# Side-chain swaps in a nanobody modelled against ribosomal protein L29

The starting design was a 116-residue nanobody (VHH) that sat against the helices and both chain ends of its target, 50S ribosomal protein L29. None of these binders was made or assayed, so all structures and outcomes were computed predictions.

Target sequence: MQIKTNELIEILKNSRTHSLERIKALEINLFKYKQLNTKPPQQLTERIAKHKKKIKTIITLEDELKQSNQENWKF

Starting design: QLQLVESGGGLVQAGGSMRLSCAASGSIDRSLMGWHRQAPGKQRELVAAIIVDPQMYDDSVKGRFTISRDNTKNTVYLQMNSLKVEDTAVYYCIRKYIKEPDKAYWGQGTQVTVSS

Predicted structure:
């Protein structure tokens, strides 16, 4: 299977954008617990951390693809 | 050296289901993972790939096969449903790094045989 490098970059960018939107929504919920001075559910903080790790990985891959001189990516 | 070991293959009736596993000897966190297959007399071809989270499939398996990964176990899975005789092949796990476009890590393969 071949995929154009710019198509792969766009797929990764869309996934990163989705994760950023999820973090924003989850952080609103986190703020509610902070205002009540209560401990947030562990699942909430784990979901935020999972998205943050995914974003870091995607950014690294996007940067490497952008520096590549390959027009097509064979997988 | 990183190793990939496939398991879960075997004989299954058409219409049945089977799950393949690919265990890596090291971290797969930043790896592009996938499954290829080679049917008798055919070239090895990509079946499914997973890039961090996004999934890609060959048209012949869309809707029937699902690729997934568990980075905490360094394992990639291929769930195969509604199997057809034409899915009979040796299935290979593949690992690639974007920084090494000409290099791929392959497993030894696991046989999947679908009988009518």
């Amino acid at each position: 299977m071949q995929i154009k490098t710019n198509e792969l970059i766009e797929i990764l960018k869309n996934s990163r954008t989705h994760s950023l939107e999820r973090i924003k929504a989850l952080e609103i919920n986190l703020f509610k617990y902070k205002q009540l001075n209560t401990k947030p559910p562990q699942q909430l903080t784990e979901r935020i951390a999972k998205h943050k790790k995914k974003i870091k990985t995607i950014i690294t891959l996007e940067d490497e693809l952008k520096q590549s001189n390959q027009e097509n990516w064979k997988f | 050296q990183l190793q990939l070991v496939e398991s879960g293959g075997g004989l299954v009736q058409a219409g049945g289901s089977m799950r393949l596993s690919c265990a890596a000897s090291g971290s797969i966190d930043r790896s592009l993972m996938g499954w290829h297959r080679q049917a008798p007399g055919k070239q090895r071809e990509l079946v499914a790939a997973i890039i961090v989270d996004p999934q890609m499939y060959d048209d012949s398996v869309k809707g029937r096969f699902t690729i997934s990964r568990d980075n905490t176990k360094n394992t990639v899975y291929l769930q195969m449903n509604s199997l057809k005789v034409e899915d009979t092949a040796v299935y290979y796990c593949i690992r690639k790094y974007i920084k090494e476009p000409d290099k791929a890590y392959w497993g030894q393969g696991t046989q999947v045989t679908v009988s009518s």

Numbering is sequential along each chain and follows no antibody scheme. In the binder's CDR2, I51, V52 and P54 lay against a helical surface formed by target L8, I11, L12, S15, K54 and I58. In CDR3, I98 nestled among target L61, E64, L65 and W73, while P101 rested on target Q70 and W73. Binder L32, L46, A49 and K96 gathered around the target's last residue, F75. Salt bridges joined binder D29 to target K53, binder D53 to target K54, and binder R30 and K99 to target E64.

Each trial made one or more swaps in the current lead, the best-ranked binder up to that point.

## Trial 1: R30Y

Predicted binding strength for R30Y was about level with that of the starting design. This CDR1 position gave up its salt bridge to target E64 and laid a tyrosine ring against target T57 and T60. The new packing may have offset the lost charge pair. The swap was not kept.

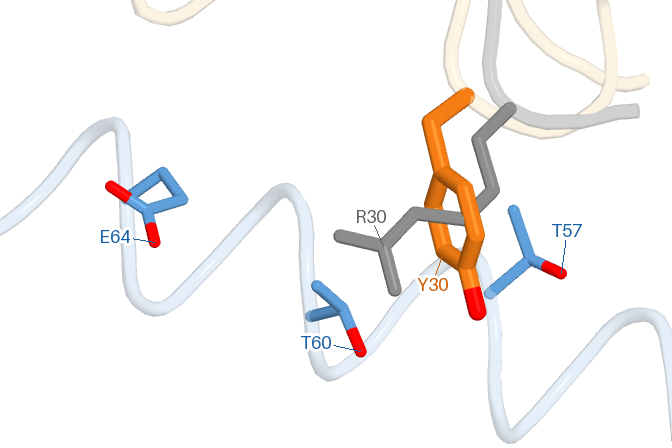
R30Y beside target T57, T60 and E64, with the old side chain in gray, the new one in orange and target residues in blue. These views use one predicted model apiece and draw its polar contacts as dashes; a bond that most other predictions lack is treated as absent in the text.

## Trial 2: G34K, M56R and Y57G

Together, G34K, M56R and Y57G reduced predicted target engagement and were dropped. In CDR2, M56 had rested on target M1 and Y57 had grazed it, while G34 in CDR1 had just reached target F75. The variant could not be placed reliably. Two long cationic side chains may have suited these nonpolar partners poorly, but no swap was isolated.

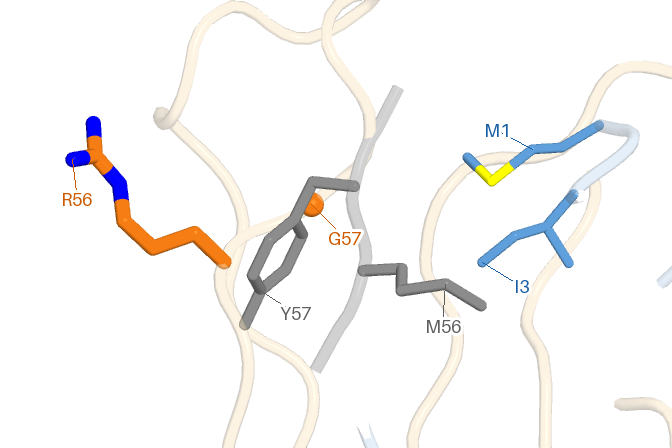
M56R and Y57G near target M1 and I3, with the variant superimposed on the earlier design's pose.

## Trial 3: D58Y, K96D and I98F

For D58Y, K96D and I98F, the computed verdict on binding was unfavorable, and the current lead stood. Binder D58 had brushed target M1, binder K96 had lain against target F75, and binder I98 had filled the site between target L61, E64, L65 and W73. No dependable pose emerged, so the charge reversal and the two added rings all remained possible causes.

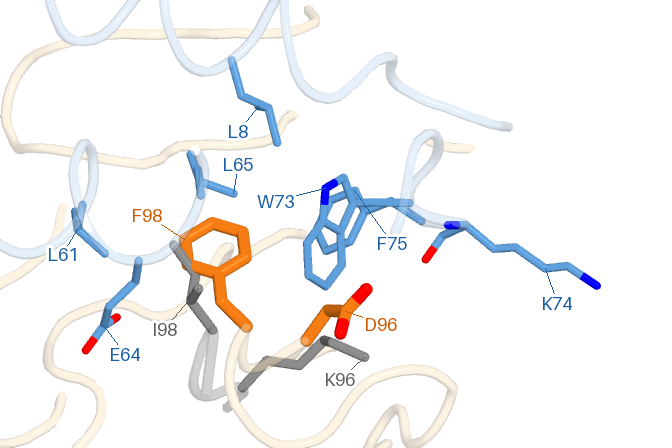
I98F and K96D with target L8, L61, E64, L65, W73, K74 and F75.

## Trial 4: K96L

With K96L, the binder was predicted to grip the target about as well as before, and the swap was not retained. Leucine at this CDR3 position kept the contact with target F75 and added target W73, while contacts elsewhere were both gained and lost. The lysine's hydrocarbon stem may therefore have mattered more than its charge.

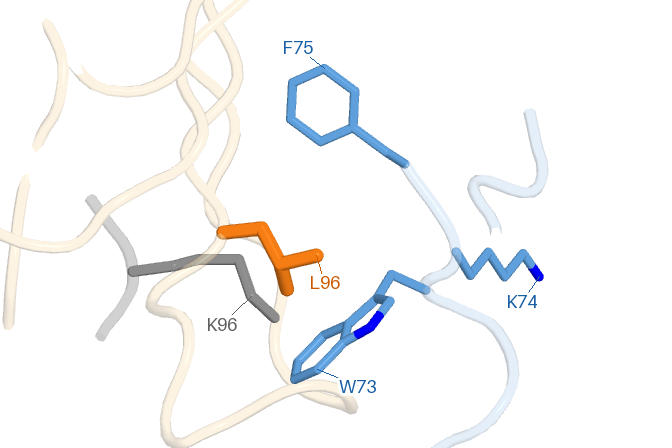
K96L alongside target W73, K74 and F75.

## Trial 5: M33Y

The modelled interface for M33Y was about as good as that of the current lead, which stayed in place. Methionine and tyrosine both only skimmed target F75 from this CDR1 position, so the ring appeared to add no useful packing.

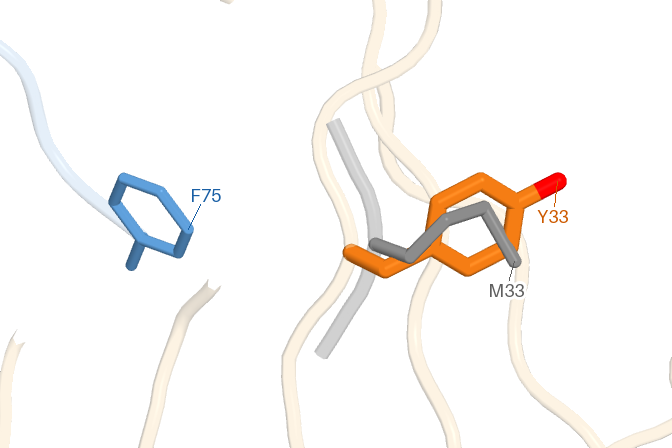
M33Y and target F75.

## Trial 6: I98Y

The predicted outcome of I98Y was a loss of engagement, and isoleucine was retained. It had packed against target L61, E64, L65 and W73, whereas the tyrosine variant had no well-defined placement. A large ring may fit this largely nonpolar site poorly, an inference consistent with the earlier variant containing I98F.

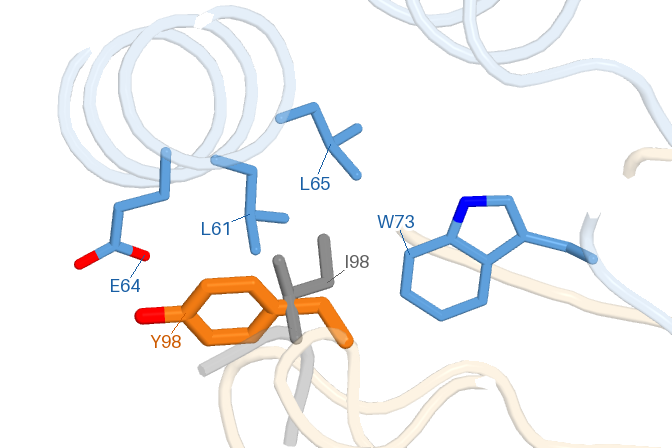
I98Y among target L61, E64, L65 and W73.

## Trial 7: K99H

Computed binding strength for K99H seemed level with the current lead, and the swap was set aside. The CDR3 lysine had both packed against target E64 and formed a salt bridge with it, while the shorter histidine hardly reached it. The bridge appeared dispensable, perhaps because binder R30 also paired with that glutamate.

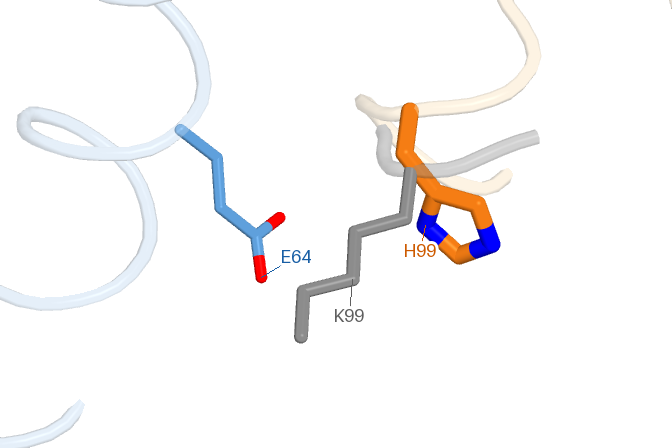
K99H next to target E64.

## Trial 8: Y57I

Y57I left predicted engagement comparable to that of the current lead and was not adopted. The tyrosine had made only glancing contact with target M1, and isoleucine made no lasting contact. This CDR2 side chain seemed to contribute little to the interface.

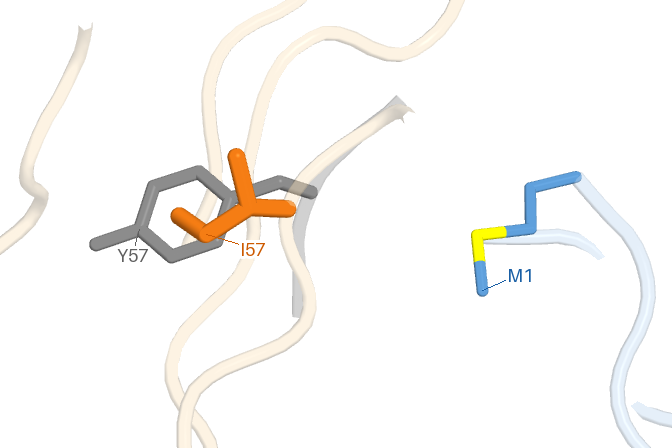
Y57I and target M1.

## Trial 9: D29I

For D29I, the computed verdict on binding was neutral, leaving the current lead unchanged. The salt bridge from CDR1 to target K53 gave way to a faint touch on target T57. Surface charge pairs often yield little net benefit because water competes for both partners, which may explain the tolerance.

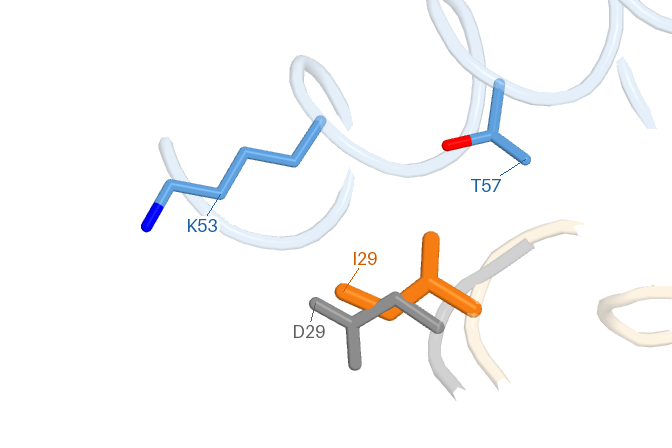
D29I with target K53 and T57.

## Trial 10: L32D, G34R and Y57L

With L32D, G34R and Y57L, the binder was predicted to grip far worse, and the set was discarded. Binder L32 had pressed against target F75, with binder G34 at the ring's margin and binder Y57 grazing target M1. The variant's pose was uncertain. Placing charges beside the phenylalanine was a plausible cause, although the swaps were not separated.

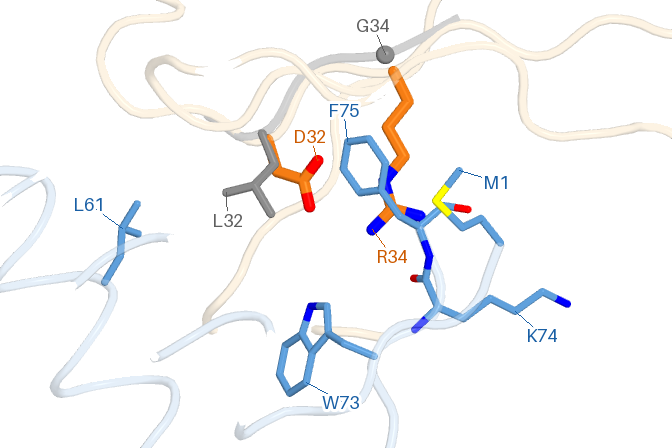
L32D and G34R, overlaid on the earlier design's pose, with target M1, L61, W73, K74 and F75.

## Trial 11: P54A

The modelled interface for P54A was better, and this variant became the current lead. Proline had lain against target I11 and S15, whereas alanine only brushed I11. Elsewhere, binder H36 gained target F75 and binder I51 traded target L8 for L61, while binder M56 lost target M1 and binder K99 lost its salt bridge. The local contacts did not explain the gain, but removing proline's backbone constraint may have let CDR2 settle differently.

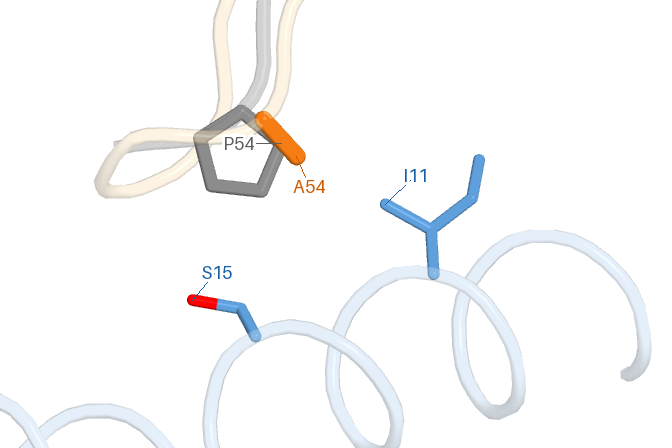
P54A beside target I11 and S15.

## Trial 12: D53Q, I98M and D102T

The expected result of D53Q, I98M and D102T was weaker engagement, so none was carried forward. Binder D53 had hydrogen-bonded to target S15 and formed a salt bridge with target K54, which the neutral glutamine scarcely touched. Binder M98 held target L65 and W73 but not E64. Binder position 102 lost a marginal contact with target Q70, and binder A49 left target F75. Losing the aspartate's polar contacts was one plausible cause.

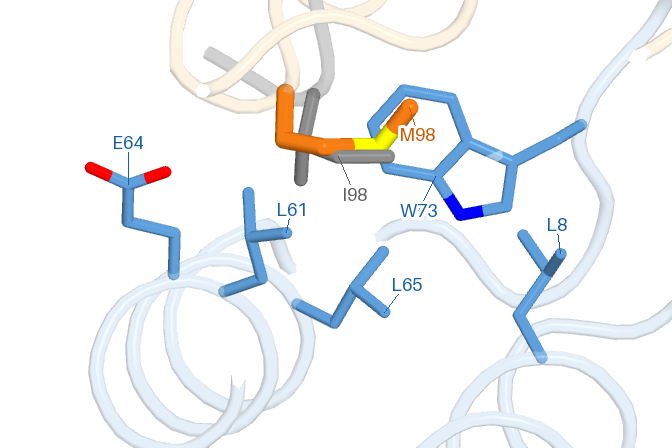
I98M with target L8, L61, E64, L65 and W73.

## Trial 13: G34V

Predicted binding strength for G34V was higher, and the swap joined P54A in the current lead. Glycine had made no stable contact in the preceding design, whereas valine packed against target F75. Binder L46, A54 and M56 gained target I3, I11 and E7, respectively, although binder A49's packing and H36's hydrogen bond with target F75 were lost. A small nonpolar side chain probably suited the ring better than the lysine or arginine in earlier combinations.

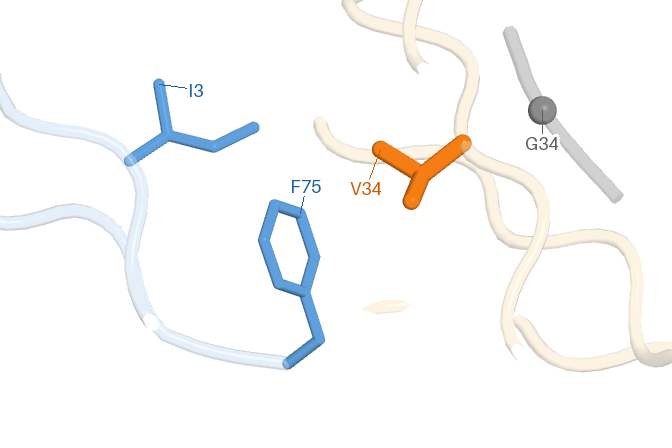
G34V near target I3 and F75.

## Trial 14: D29E, Y97R and A104S

D29E, Y97R and A104S together improved predicted engagement, and all three entered the current lead. Binder D29 had by then only grazed target T57, and the longer glutamate reached target K53 to form a salt bridge. In CDR3, S104 met target F75 where alanine had made no lasting contact, while position 97 stayed at the fringe of target W73. Binder M56 also regained target M1. The gain could not be assigned to any single swap.

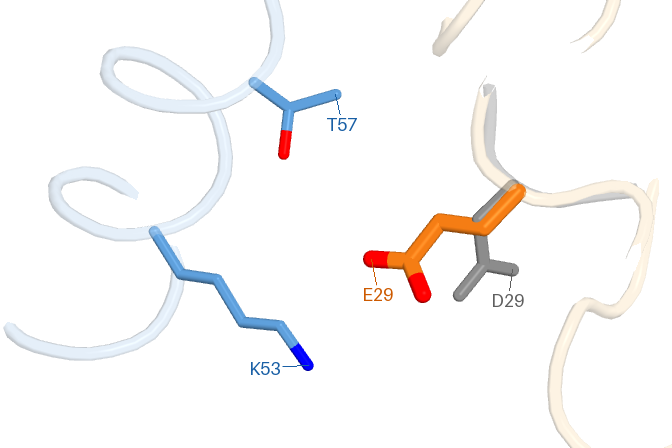
D29E with target K53 and T57.

## Trial 15: P101L

For P101L, the computed verdict on binding was strongly unfavorable, and proline stayed. Leucine touched the same target residues, Q70 and W73. However, binder K96 lost its hydrogen bond to the backbone of target K74, and binder S104 and M56 lost target F75 and M1, respectively. Proline's rigidity may have held CDR3 in a shape that supported the surrounding contacts.

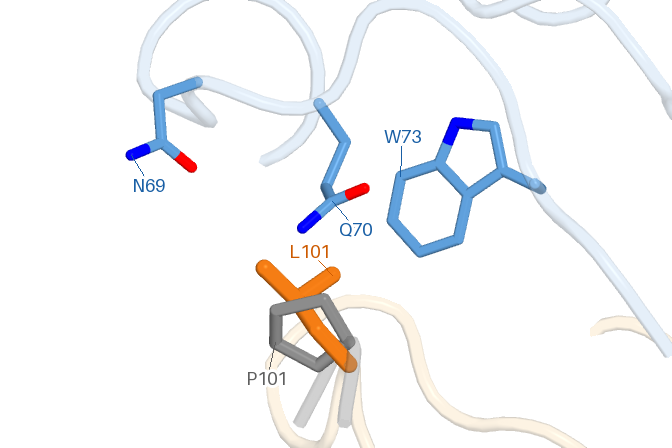
P101L beside target N69, Q70 and W73.

## Trial 16: I51W

With I51W, the modelled grip on the target was far worse, and the swap was rejected. Isoleucine had contacted target L12 and L61, and tryptophan added target L8 and L65. Yet binder L32, V34 and L46 lost target L8, F75 and I3, respectively. The bulky indole may have propped the surfaces apart, gaining local contact at its neighbors' expense.

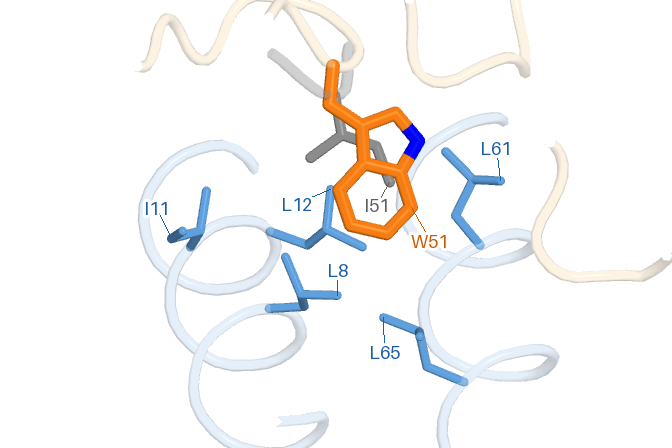
I51W among target L8, I11, L12, L61 and L65.

## Trial 17: D58R

The predicted interface for D58R was roughly equal to that of the current lead, which was retained. Aspartate had rested against target M1, whereas arginine found no steady partner. Binder M56 and S104 also lost target M1 and F75, respectively. The contacts did not explain why these losses cost so little, but charge at this CDR2 position appeared unimportant.

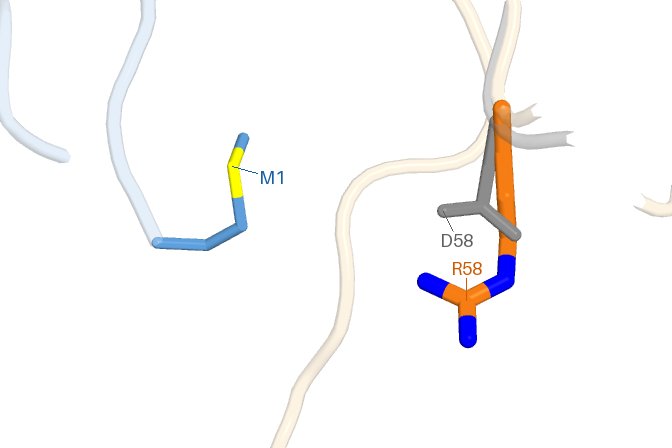
D58R and target M1.

## Trial 18: V52I, Y57R and I94R

The predicted outcome of V52I, Y57R and I94R was a large loss of engagement, and the set was dropped. Binder I52 kept target K54 and I58 but exchanged L12 for T57 and L61, while position 57 lost its light touch on target M1. In CDR3, I94 had packed against target F75, which arginine hardly contacted. Binder L32, V34 and L46 lost the same partners as with I51W. Either charge near target F75 or extra bulk against the helices could have contributed.

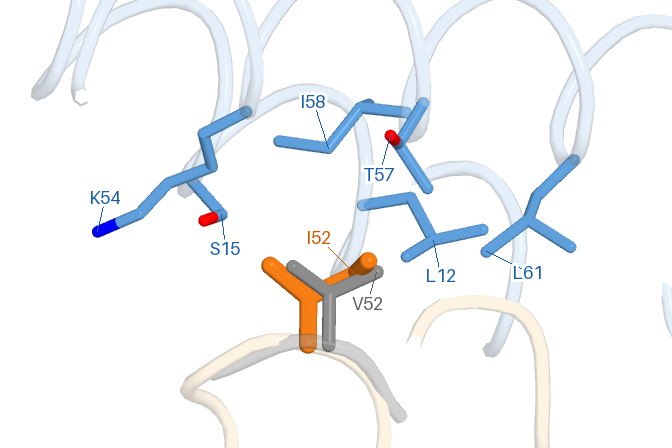
V52I with target L12, S15, K54, T57, I58 and L61.

## Final design: D29E, G34V, P54A, Y97R and A104S

The variant from trial 14 was the best overall, and its predicted binding ranked far above that of the starting design. Its interface was modelled with confidence.

Final sequence: QLQLVESGGGLVQAGGSMRLSCAASGSIERSLMVWHRQAPGKQRELVAAIIVDAQMYDDSVKGRFTISRDNTKNTVYLQMNSLKVEDTAVYYCIRKRIKEPDKSYWGQGTQVTVSS

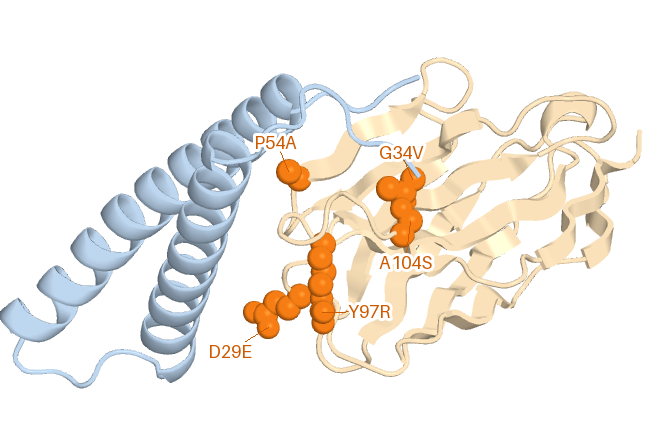
The final complex, with the target in pale blue, the binder in pale orange and the side chains changed by D29E, G34V, P54A, Y97R and A104S as orange spheres.

## What the predictions favored against this target

The predictions favored close, mostly nonpolar packing around target F75. Binder L32, V34 and I94 supplied it, supported by H36, K96, S104 and W106. Valine in place of glycine at position 34 helped on its own, whereas every combination that put a charge at position 32, 34 or 94 fared worse.

Against the target helices, the models favored moderately sized aliphatic side chains at binder I51, V52 and I98. Tryptophan at 51 and tyrosine at 98 were each detrimental alone. The value of proline depended on its location, with alanine preferred to it at binder position 54 and proline strongly preferred to leucine at 101.

The best design also paired acidic binder E29 and D53 with target K53 and K54, although neither pair was shown to be essential. Binder positions 29, 30, 33, 57, 58, 96 and 99 each tolerated a single swap with little predicted effect. Overall, the predictions argued against large rings facing the helices, new charges around target F75 and replacement of the CDR3 proline.